User: What is the target, and where does the antibody sit on it?

Advisor: It is a cysteine-rich CPCC domain-containing protein from a Clostridiales bacterium. The site spans an acidic loop around target E16 to D22, neighbouring loops including N43 to L48, and a helical face bearing H81, R84, R85 and R88. All structures and changes in binding here come from computation, not experiment.

User: Here are the sequences, numbered sequentially along each chain.

Target: MNIGIECPVCGRDKFEDFSDLDSCSVCGWKINVVQYDDHDYSNGNNALSVNECKLEWSLLNNEKTKDTAQKLKSEFTEAMHGLRREFREKGRIKSGMTCDEIRQREIKEREGYVERLEELNKA

Starting Fv: VH: QVQLPESGPRLVKPSETLSLTCSVSGESSDEGSIRWTWIRQHPGKGLEWIGNINYTGGTRYSPSLKTRLTISIDTSKNQFYLRLNSATAADTAVYYCARYYSDYEPFIIPAEGLDVWGQGTTVTVSS VL: DIVMTQSPLSLPVTPGEPASISCRSSQSLQDSWGENSLDWYLQKPGQSPQLLIYLASYQASGVPDRFSGSGSGTYFTLKISRVEAEDVGVYYCMQSFTSRLTFGQGTKVEIK

Here is the predicted structure of the unmutated complex.
Amino acid sequence: MNIGIECPVCGRDKFEDFSDLDSCSVCGWKINVVQYDDHDYSNGNNALSVNECKLEWSLLNNEKTKDTAQKLKSEFTEAMHGLRREFREKGRIKSGMTCDEIRQREIKEREGYVERLEELNKA
Amino acid sequence: QVQLPESGPRLVKPSETLSLTCSVSGESSDEGSIRWTWIRQHPGKGLEWIGNINYTGGTRYSPSLKTRLTISIDTSKNQFYLRLNSATAADTAVYYCARYYSDYEPFIIPAEGLDVWGQGTTVTVSS
Amino acid sequence: DIVMTQSPLSLPVTPGEPASISCRSSQSLQDSWGENSLDWYLQKPGQSPQLLIYLASYQASGVPDRFSGSGSGTYFTLKISRVEAEDVGVYYCMQSFTSRLTFGQGTKVEIK
Repeated sequence: MNIGIECPVCGRDKFEDFSDLDSCSVCGWKINVVQYDDHDYSNGNNALSVNECKLEWSLLNNEKTKDTAQKLKSEFTEAMHGLRREFREKGRIKSGMTCDEIRQREIKEREGYVERLEELNKA
Repeated sequence: QVQLPESGPRLVKPSETLSLTCSVSGESSDEGSIRWTWIRQHPGKGLEWIGNINYTGGTRYSPSLKTRLTISIDTSKNQFYLRLNSATAADTAVYYCARYYSDYEPFIIPAEGLDVWGQGTTVTVSS
Repeated sequence: DIVMTQSPLSLPVTPGEPASISCRSSQSLQDSWGENSLDWYLQKPGQSPQLLIYLASYQASGVPDRFSGSGSGTYFTLKISRVEAEDVGVYYCMQSFTSRLTFGQGTKVEIK
């Protein structure tokens, strides 16, 4: 068994095991066994899947795309936090229907963000 | 109400092992992850995280102390322990145990932080 | 290894007036869901630290409403809307973005 779990997004840090809520000190990826095992699994401890995080990371570290990628990321992160704040303000007495609507909006925000990253990557 | 009294010798000789016990009492009912944590505070200085342990024995250690540090747990006694080998005067501090509680779920109000602390115990490393 | 830097390190206050303490991190504490893993603690004279604010802006149980937290990314602020005599002590920010928790240096708040 290998010592430590290499960050699947950047490869530059290791985790001790899957039993902790820890973030990569380099790229910020939060450990999650489901997302680690399925690189296309989104909406876990990380909003983006491993493969989506790799795309984002590569664009943030490319001189041609980094400024645009950072702007897109900031807009996405702000939208996600806004949706979670809205969820918390409504409380759990509305959690059933409101939760489904918020999940759909979060999925739509993520998919739109990923599409913009993919478009940026092709330019 | 959870309480975390620390206990152990107050005076430790240089090169010896600093050993402390944190006893967990009161009801700890929770759906979240709990990490039983050691923190210290040198005289006149700020707080320094030492390390922690979960109920299954998984540990995390401060990089500066890792080579000398062991944290362990005895769930049958509801106790967790700090052992710091090869003590020096630089290890003189007040030592706290604390509960790091995390209930991080995307669609539930989160609860997180060092929400319960022990009273602290002063350990002096001196000849 | 995330460095937390507080300002000011010493804050004399007059009771009834507002107070503000800032904390900067060497890297972003914000996750992809927009939450910031930043706590505030108060250590009153002769006491153990106590949690005031978690995740940058959430009040811990039993904490008076006059304490509030804000900020995102690398810059965070704790505000006391009207300082009371019992609020003296040392305030610490702490990051929990990584499992290797780190504290700021502390801000000593005292009555002038």

The first trial is VH F107->G/I109->H. What happens?

Advisor: The modelled interface improves. In CDR-H3, F107 packs against target F87, C99, R103 and E106, and I109 against target R88, whereas their replacements only graze the surface. VL R100 gains a salt bridge to target E16. Losing bulk may let the Fv settle differently, but the contacts do not fully explain the gain. Both mutations carry forward.

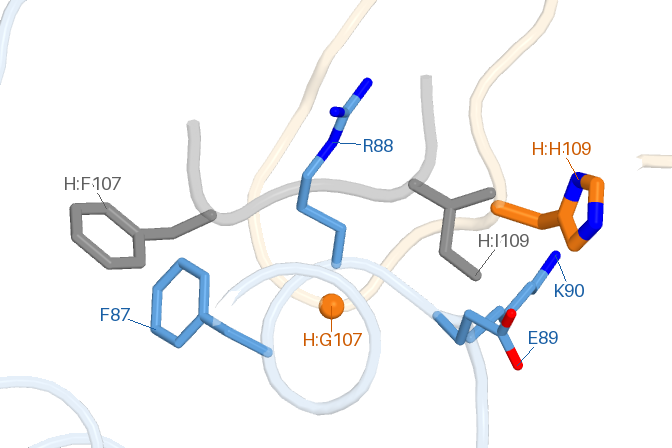
VH F107->G/I109->H near target F87 and R88, with old side chains gray, new ones orange and target residues blue. Each close-up shows one of several predicted models, with close polar atoms joined by dashes; the text goes by what most predictions agree on, which may be fewer bonds.

User: What about VL G34->R/L55->V on that design?

Advisor: Predicted affinity decreases sharply, and no reliable pose emerges. G34 in CDR-L1 lies close to target T77 and H81, while L55 in CDR-L2 brushes target R88. Arginine may crowd the helix, though the two effects cannot be separated.

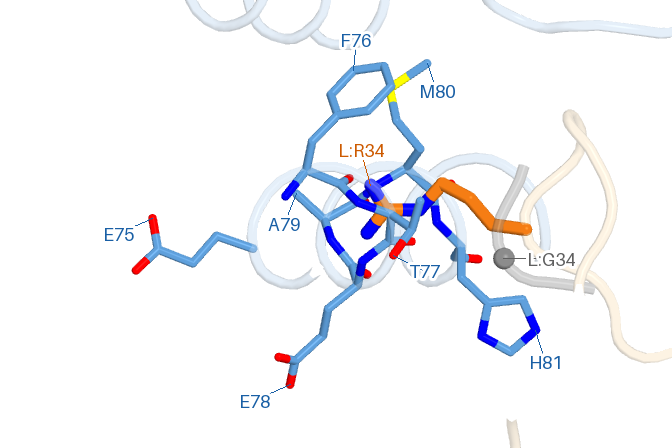
VL G34->R laid onto the earlier pose, near target T77 and H81.

User: How does VH T59->G/S102->T compare with the best design so far?

Advisor: It is predicted to diminish binding. Position 59 in CDR-H2 skims target E16 either way, and T102 in CDR-H3 adds only a faint touch on target L21. These contacts do not explain the loss.

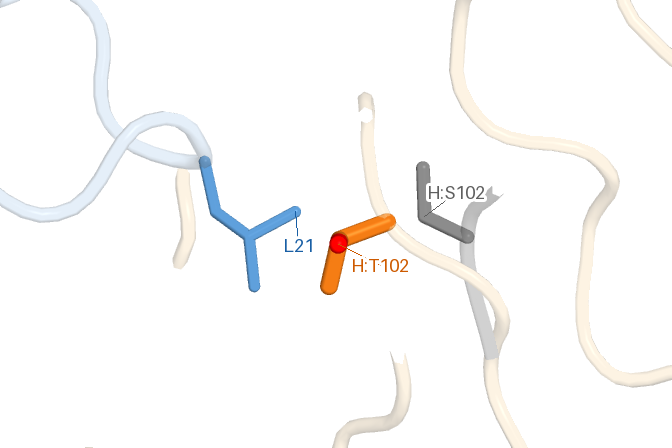
VH S102->T beside target L21.

User: And VL G34->S/S99->T?

Advisor: The modelled interface deteriorates. S34 hydrogen-bonds to target T77, and T99 in CDR-L3 keeps serine's bonds to target D22 while reaching L21. However, the pose shifts. Despite new contacts elsewhere, VL S32 loses its bond to target A47, VL W33 its packing on target N43, and VL E35 its salt bridge to target R88. The local gains seem not to repay that disruption.

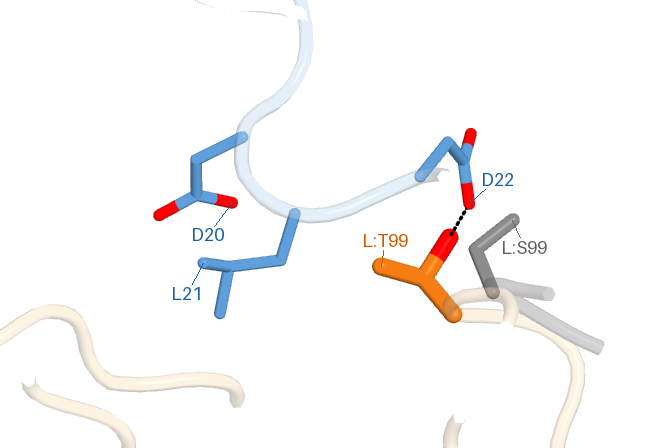
VL S99->T near target L21 and D22, with the old binder laid onto the new pose.

User: What does VL Q27->A/G34->A do?

Advisor: It is predicted to be deleterious. In CDR-L1, A27 gives up a light contact with target S25, and A34 packs against target T77. Every tested replacement of G34 accompanies a loss, suggesting that glycine's size or flexibility matters, although none comes alone.

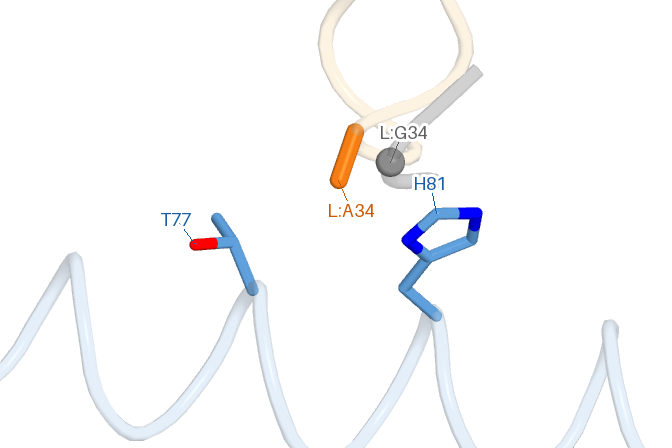
VL G34->A near target T77 and H81.

User: How does VL D31->E/F97->Y fare?

Advisor: Predicted affinity falls steeply, with no dependable pose. D31 in CDR-L1 rests against target K30. F97 in CDR-L3 packs on target S23 and G28, and its backbone bonds to S23. Both mutations are conservative, so at least one spot may have little room for extra atoms.

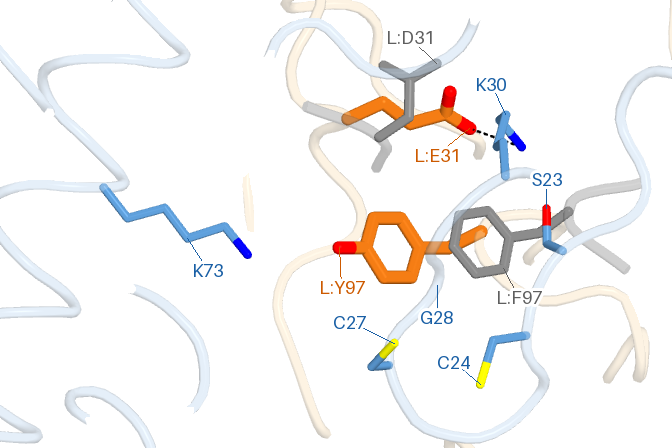
VL D31->E/F97->Y near target S23, G28 and K30.

User: What about VL T98->N alone?

Advisor: The modelled interface deteriorates. This CDR-L3 threonine lightly touches target D22 and S23, and asparagine adds only a brush with L21. The contacts offer no clear cause, though threonine's branched side chain might help shape the loop.

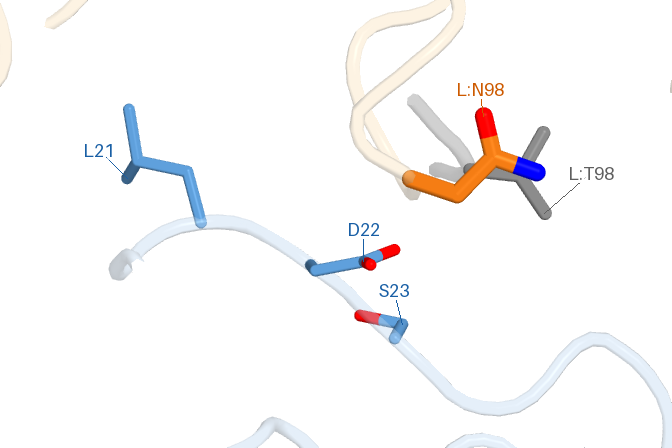
VL T98->N beside target L21, D22 and S23.

User: And VH P106->V/VL F97->L?

Advisor: The pair is predicted to diminish binding greatly, and the pose becomes uncertain. P106 in CDR-H3 packs against target F87, and F97 against target S23 and G28. Losing either proline's rigidity or the flat aromatic ring could be responsible.

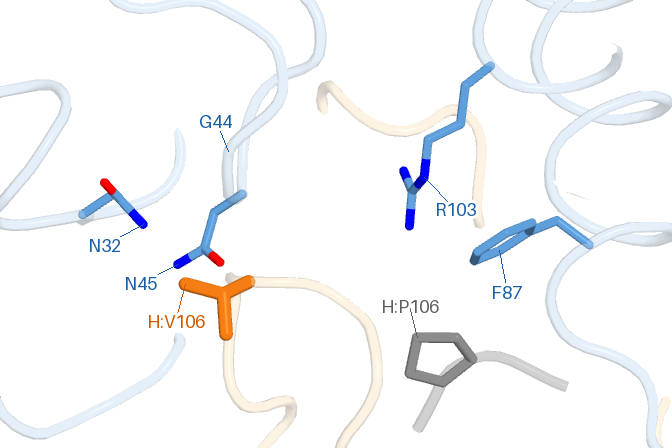
VH P106->V laid onto the earlier pose, near target F87 and R103.

User: What happens with VL S57->E?

Advisor: Predicted affinity increases markedly. In CDR-L2, serine hardly reaches target R85, whereas glutamate packs against it, forms a salt bridge with it and hydrogen-bonds to target H81. The VL G34 backbone also gains a bond to target H81, and VL E35 packs on target R84. A longer, acidic side chain appears well matched to this basic helix. The mutation joins the best design so far.

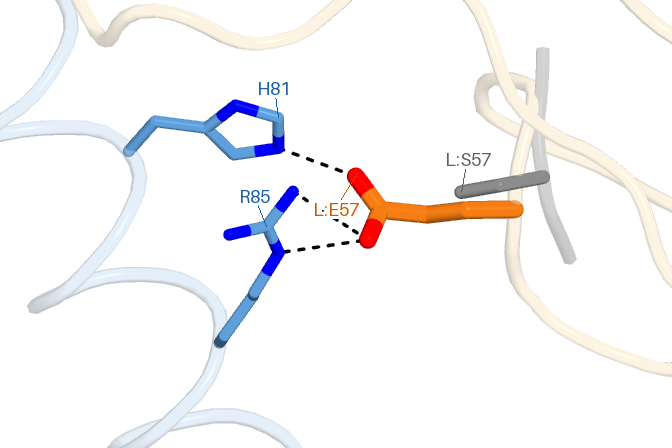
VL S57->E beside target H81 and R85.

User: What does VL L101->F add to that?

Advisor: It is predicted to be neutral. Neither residue at this CDR-L3 position holds a steady target contact. Contacts elsewhere rearrange, with VH R60 trading packing on target D20 for a salt bridge to D22, but bring no net benefit. Leucine stays.

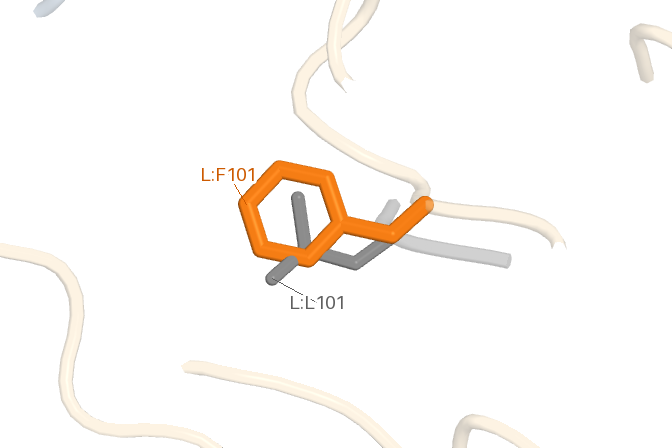
VL L101->F, with no target residue close enough to be drawn.

User: How about VH P106->L/VL E57->W?

Advisor: The modelled interface deteriorates badly. Tryptophan packs against target H81 and R85 but forfeits glutamate's hydrogen bond and salt bridge. Position 106 makes only glancing contacts before and after, and the pose shifts. The lost charge pairing is a plausible cause, though replacing proline may contribute.

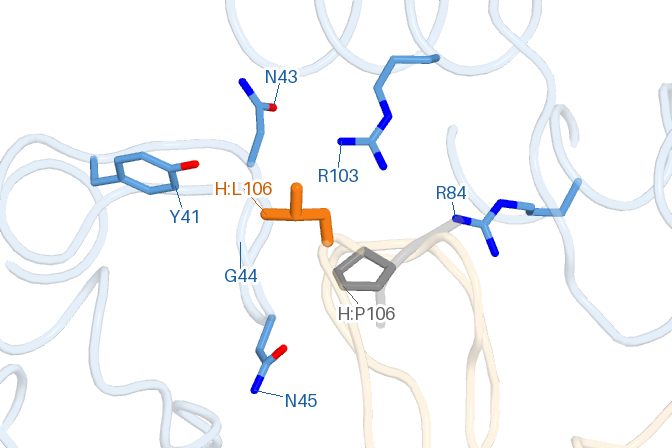
VH P106->L near target N43, G44 and R103.

User: And VL W33->M/F97->P?

Advisor: Predicted affinity drops a long way. W33 in CDR-L1 bridges loop and helices, packing on target N43, N46, A47, M80, R84 and E106 and bonding to the backbone of G44 and N45. Methionine packs only on target A47, F76 and M80, and lacks the indole NH donor. P97 keeps backbone bonding to target S23 but loses the ring's packing. The pose shifts, probably because these aromatic anchors are gone.

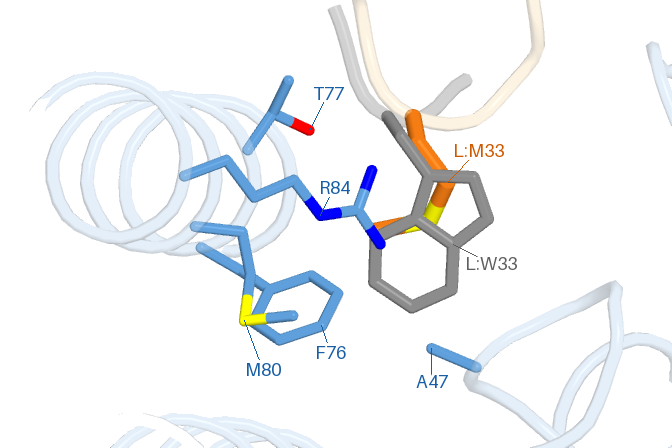
VL W33->M near target A47, F76 and M80, with the old binder laid onto the new pose.

User: What comes of VH P110->T/E112->L?

Advisor: It is predicted to boost binding. Neither original CDR-H3 residue steadily contacts the target. T110 now packs on target R88 and hydrogen-bonds to it, while L112 stays out of contact. VH H109 also gains packing on target L21, and VL D31 a salt bridge to target K30. Threonine's new bond is a likely contributor, but the pair shares the credit, and both carry forward.

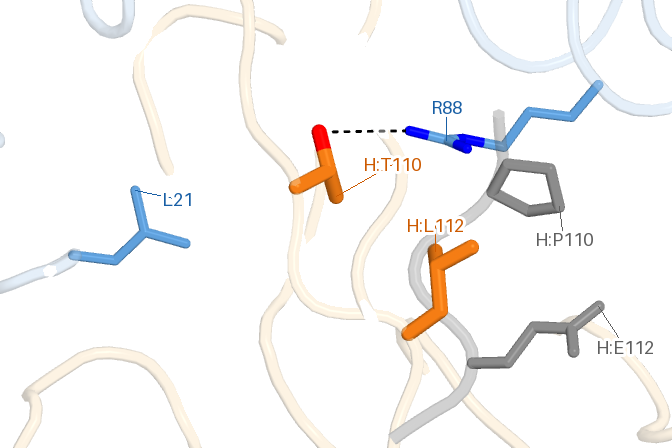
VH P110->T/E112->L near target L21 and R88, with the old binder laid onto the new pose.

User: How does VL W33->L/S99->E do?

Advisor: It is predicted to be strongly deleterious, leaving no trustworthy pose. Leucine probably cannot span tryptophan's broad contact area. S99 hydrogen-bonds to target D22, so glutamate there would set one negative charge beside another. Either change could explain the result.

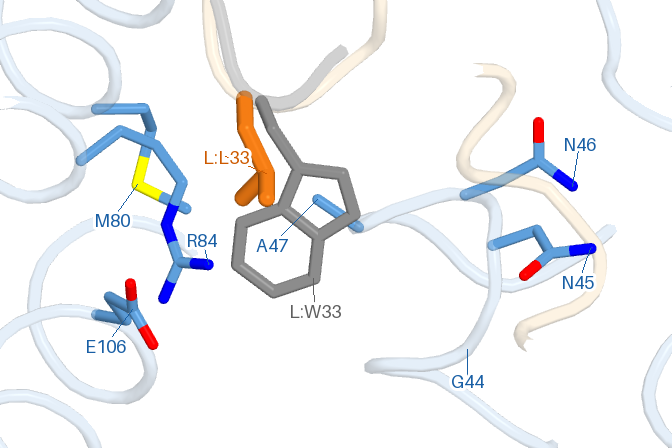
VL W33->L laid onto the earlier pose, near target G44, N45, M80 and R84.

User: And VH D103->E?

Advisor: Predicted affinity is essentially unchanged. The CDR-H3 aspartate has no stable contact, while the longer glutamate reaches a salt bridge with target R92. At the edge of the site, that pairing may only offset the cost of shedding water and flexibility. Aspartate stays.

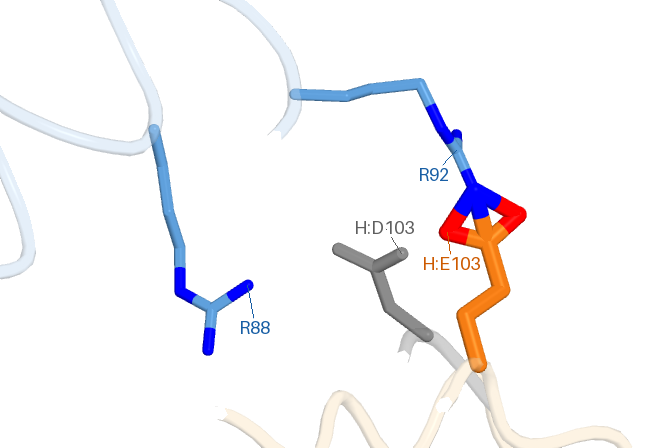
VH D103->E near target R88 and R92.

User: What about VH R35->Y/VL Q59->R?

Advisor: The modelled interface deteriorates severely. R35 in CDR-H1 packs on target D20 and forms a salt bridge with it, while tyrosine merely grazes target N45. VL position 59 in CDR-L2 makes no steady contact either way. The pose shifts, separating VH R60, H109 and T110 from target E16, L21 and R88, respectively. Removing a positive charge from the acidic loop is the likelier cause.

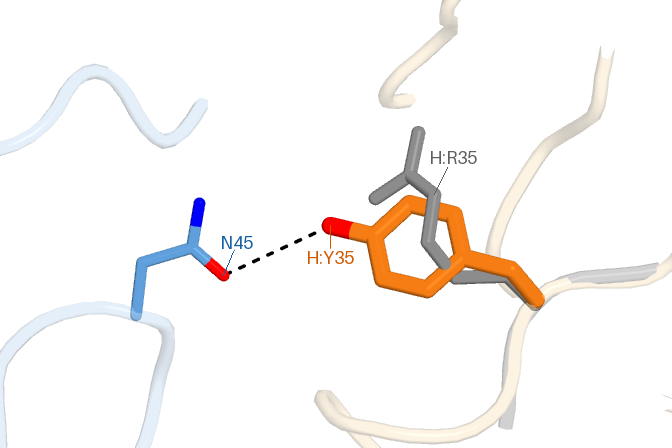
VH R35->Y near target N45, with the old binder laid onto the new pose.

User: And VH R35->Y/VL F97->Y?

Advisor: Predicted affinity decreases drastically, and no credible pose is found. The pair removes the charge facing target D20 and adds a hydroxyl to the ring lying on target S23 and G28. Each mutation also features in another large loss, but neither is isolated.

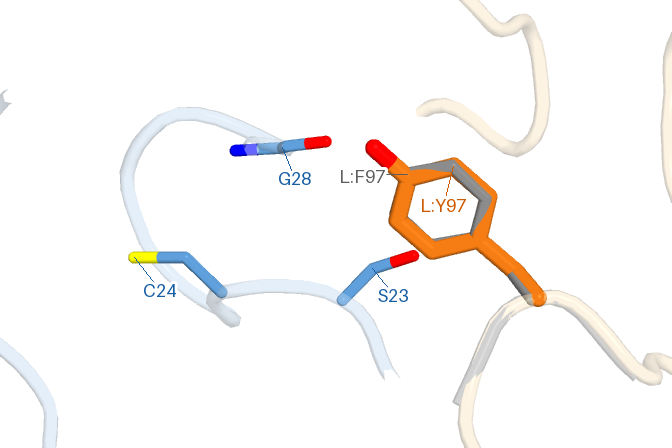
VL F97->Y laid onto the earlier pose, near target S23, C24 and G28.

User: Which design is best overall?

Advisor: The one combining VH F107->G/I109->H/P110->T/E112->L with VL S57->E. Its predicted binding is far better than the starting design's, and its interface is modelled with confidence.

Final Fv: VH: QVQLPESGPRLVKPSETLSLTCSVSGESSDEGSIRWTWIRQHPGKGLEWIGNINYTGGTRYSPSLKTRLTISIDTSKNQFYLRLNSATAADTAVYYCARYYSDYEPGIHTALGLDVWGQGTTVTVSS VL: DIVMTQSPLSLPVTPGEPASISCRSSQSLQDSWGENSLDWYLQKPGQSPQLLIYLAEYQASGVPDRFSGSGSGTYFTLKISRVEAEDVGVYYCMQSFTSRLTFGQGTKVEIK

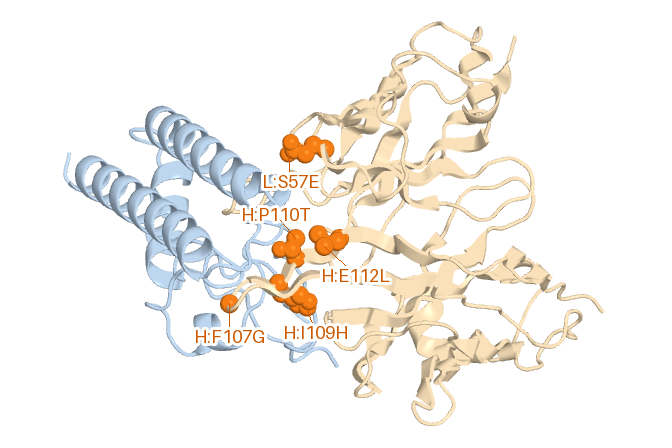
The final complex, with the target pale blue, the binder pale orange and side chains that differ from the start as orange spheres.

User: So what does this target want from a binder?

Advisor: The predictions favor matching its two charged patches. Basic VH R35, R60 and K66 face the acidic loop at target E16, D17 and D20. Acidic VL E35 and E57 meet target R88 and R85, with E57 the clearest single gain. VH T110 adds a hydrogen bond to target R88, and VL D31 pairs with target K30.

They also favor tryptophan at VL 33 between loop and helices, phenylalanine at VL 97 against target S23 and G28, and a small hydroxyl side chain at VL 99 beside target D22. Glycine at VL 34, threonine at VL 98 and proline at VH 106 look worth keeping, while VH 107 needs no bulk when paired with H109.

Avoid replacing the aromatic anchors, trading central salt bridges for bulky rings, or crowding VL 34, bearing in mind that this evidence comes from paired mutations. Extra contacts that displace the pose or sit at the rim bring no predicted gain here.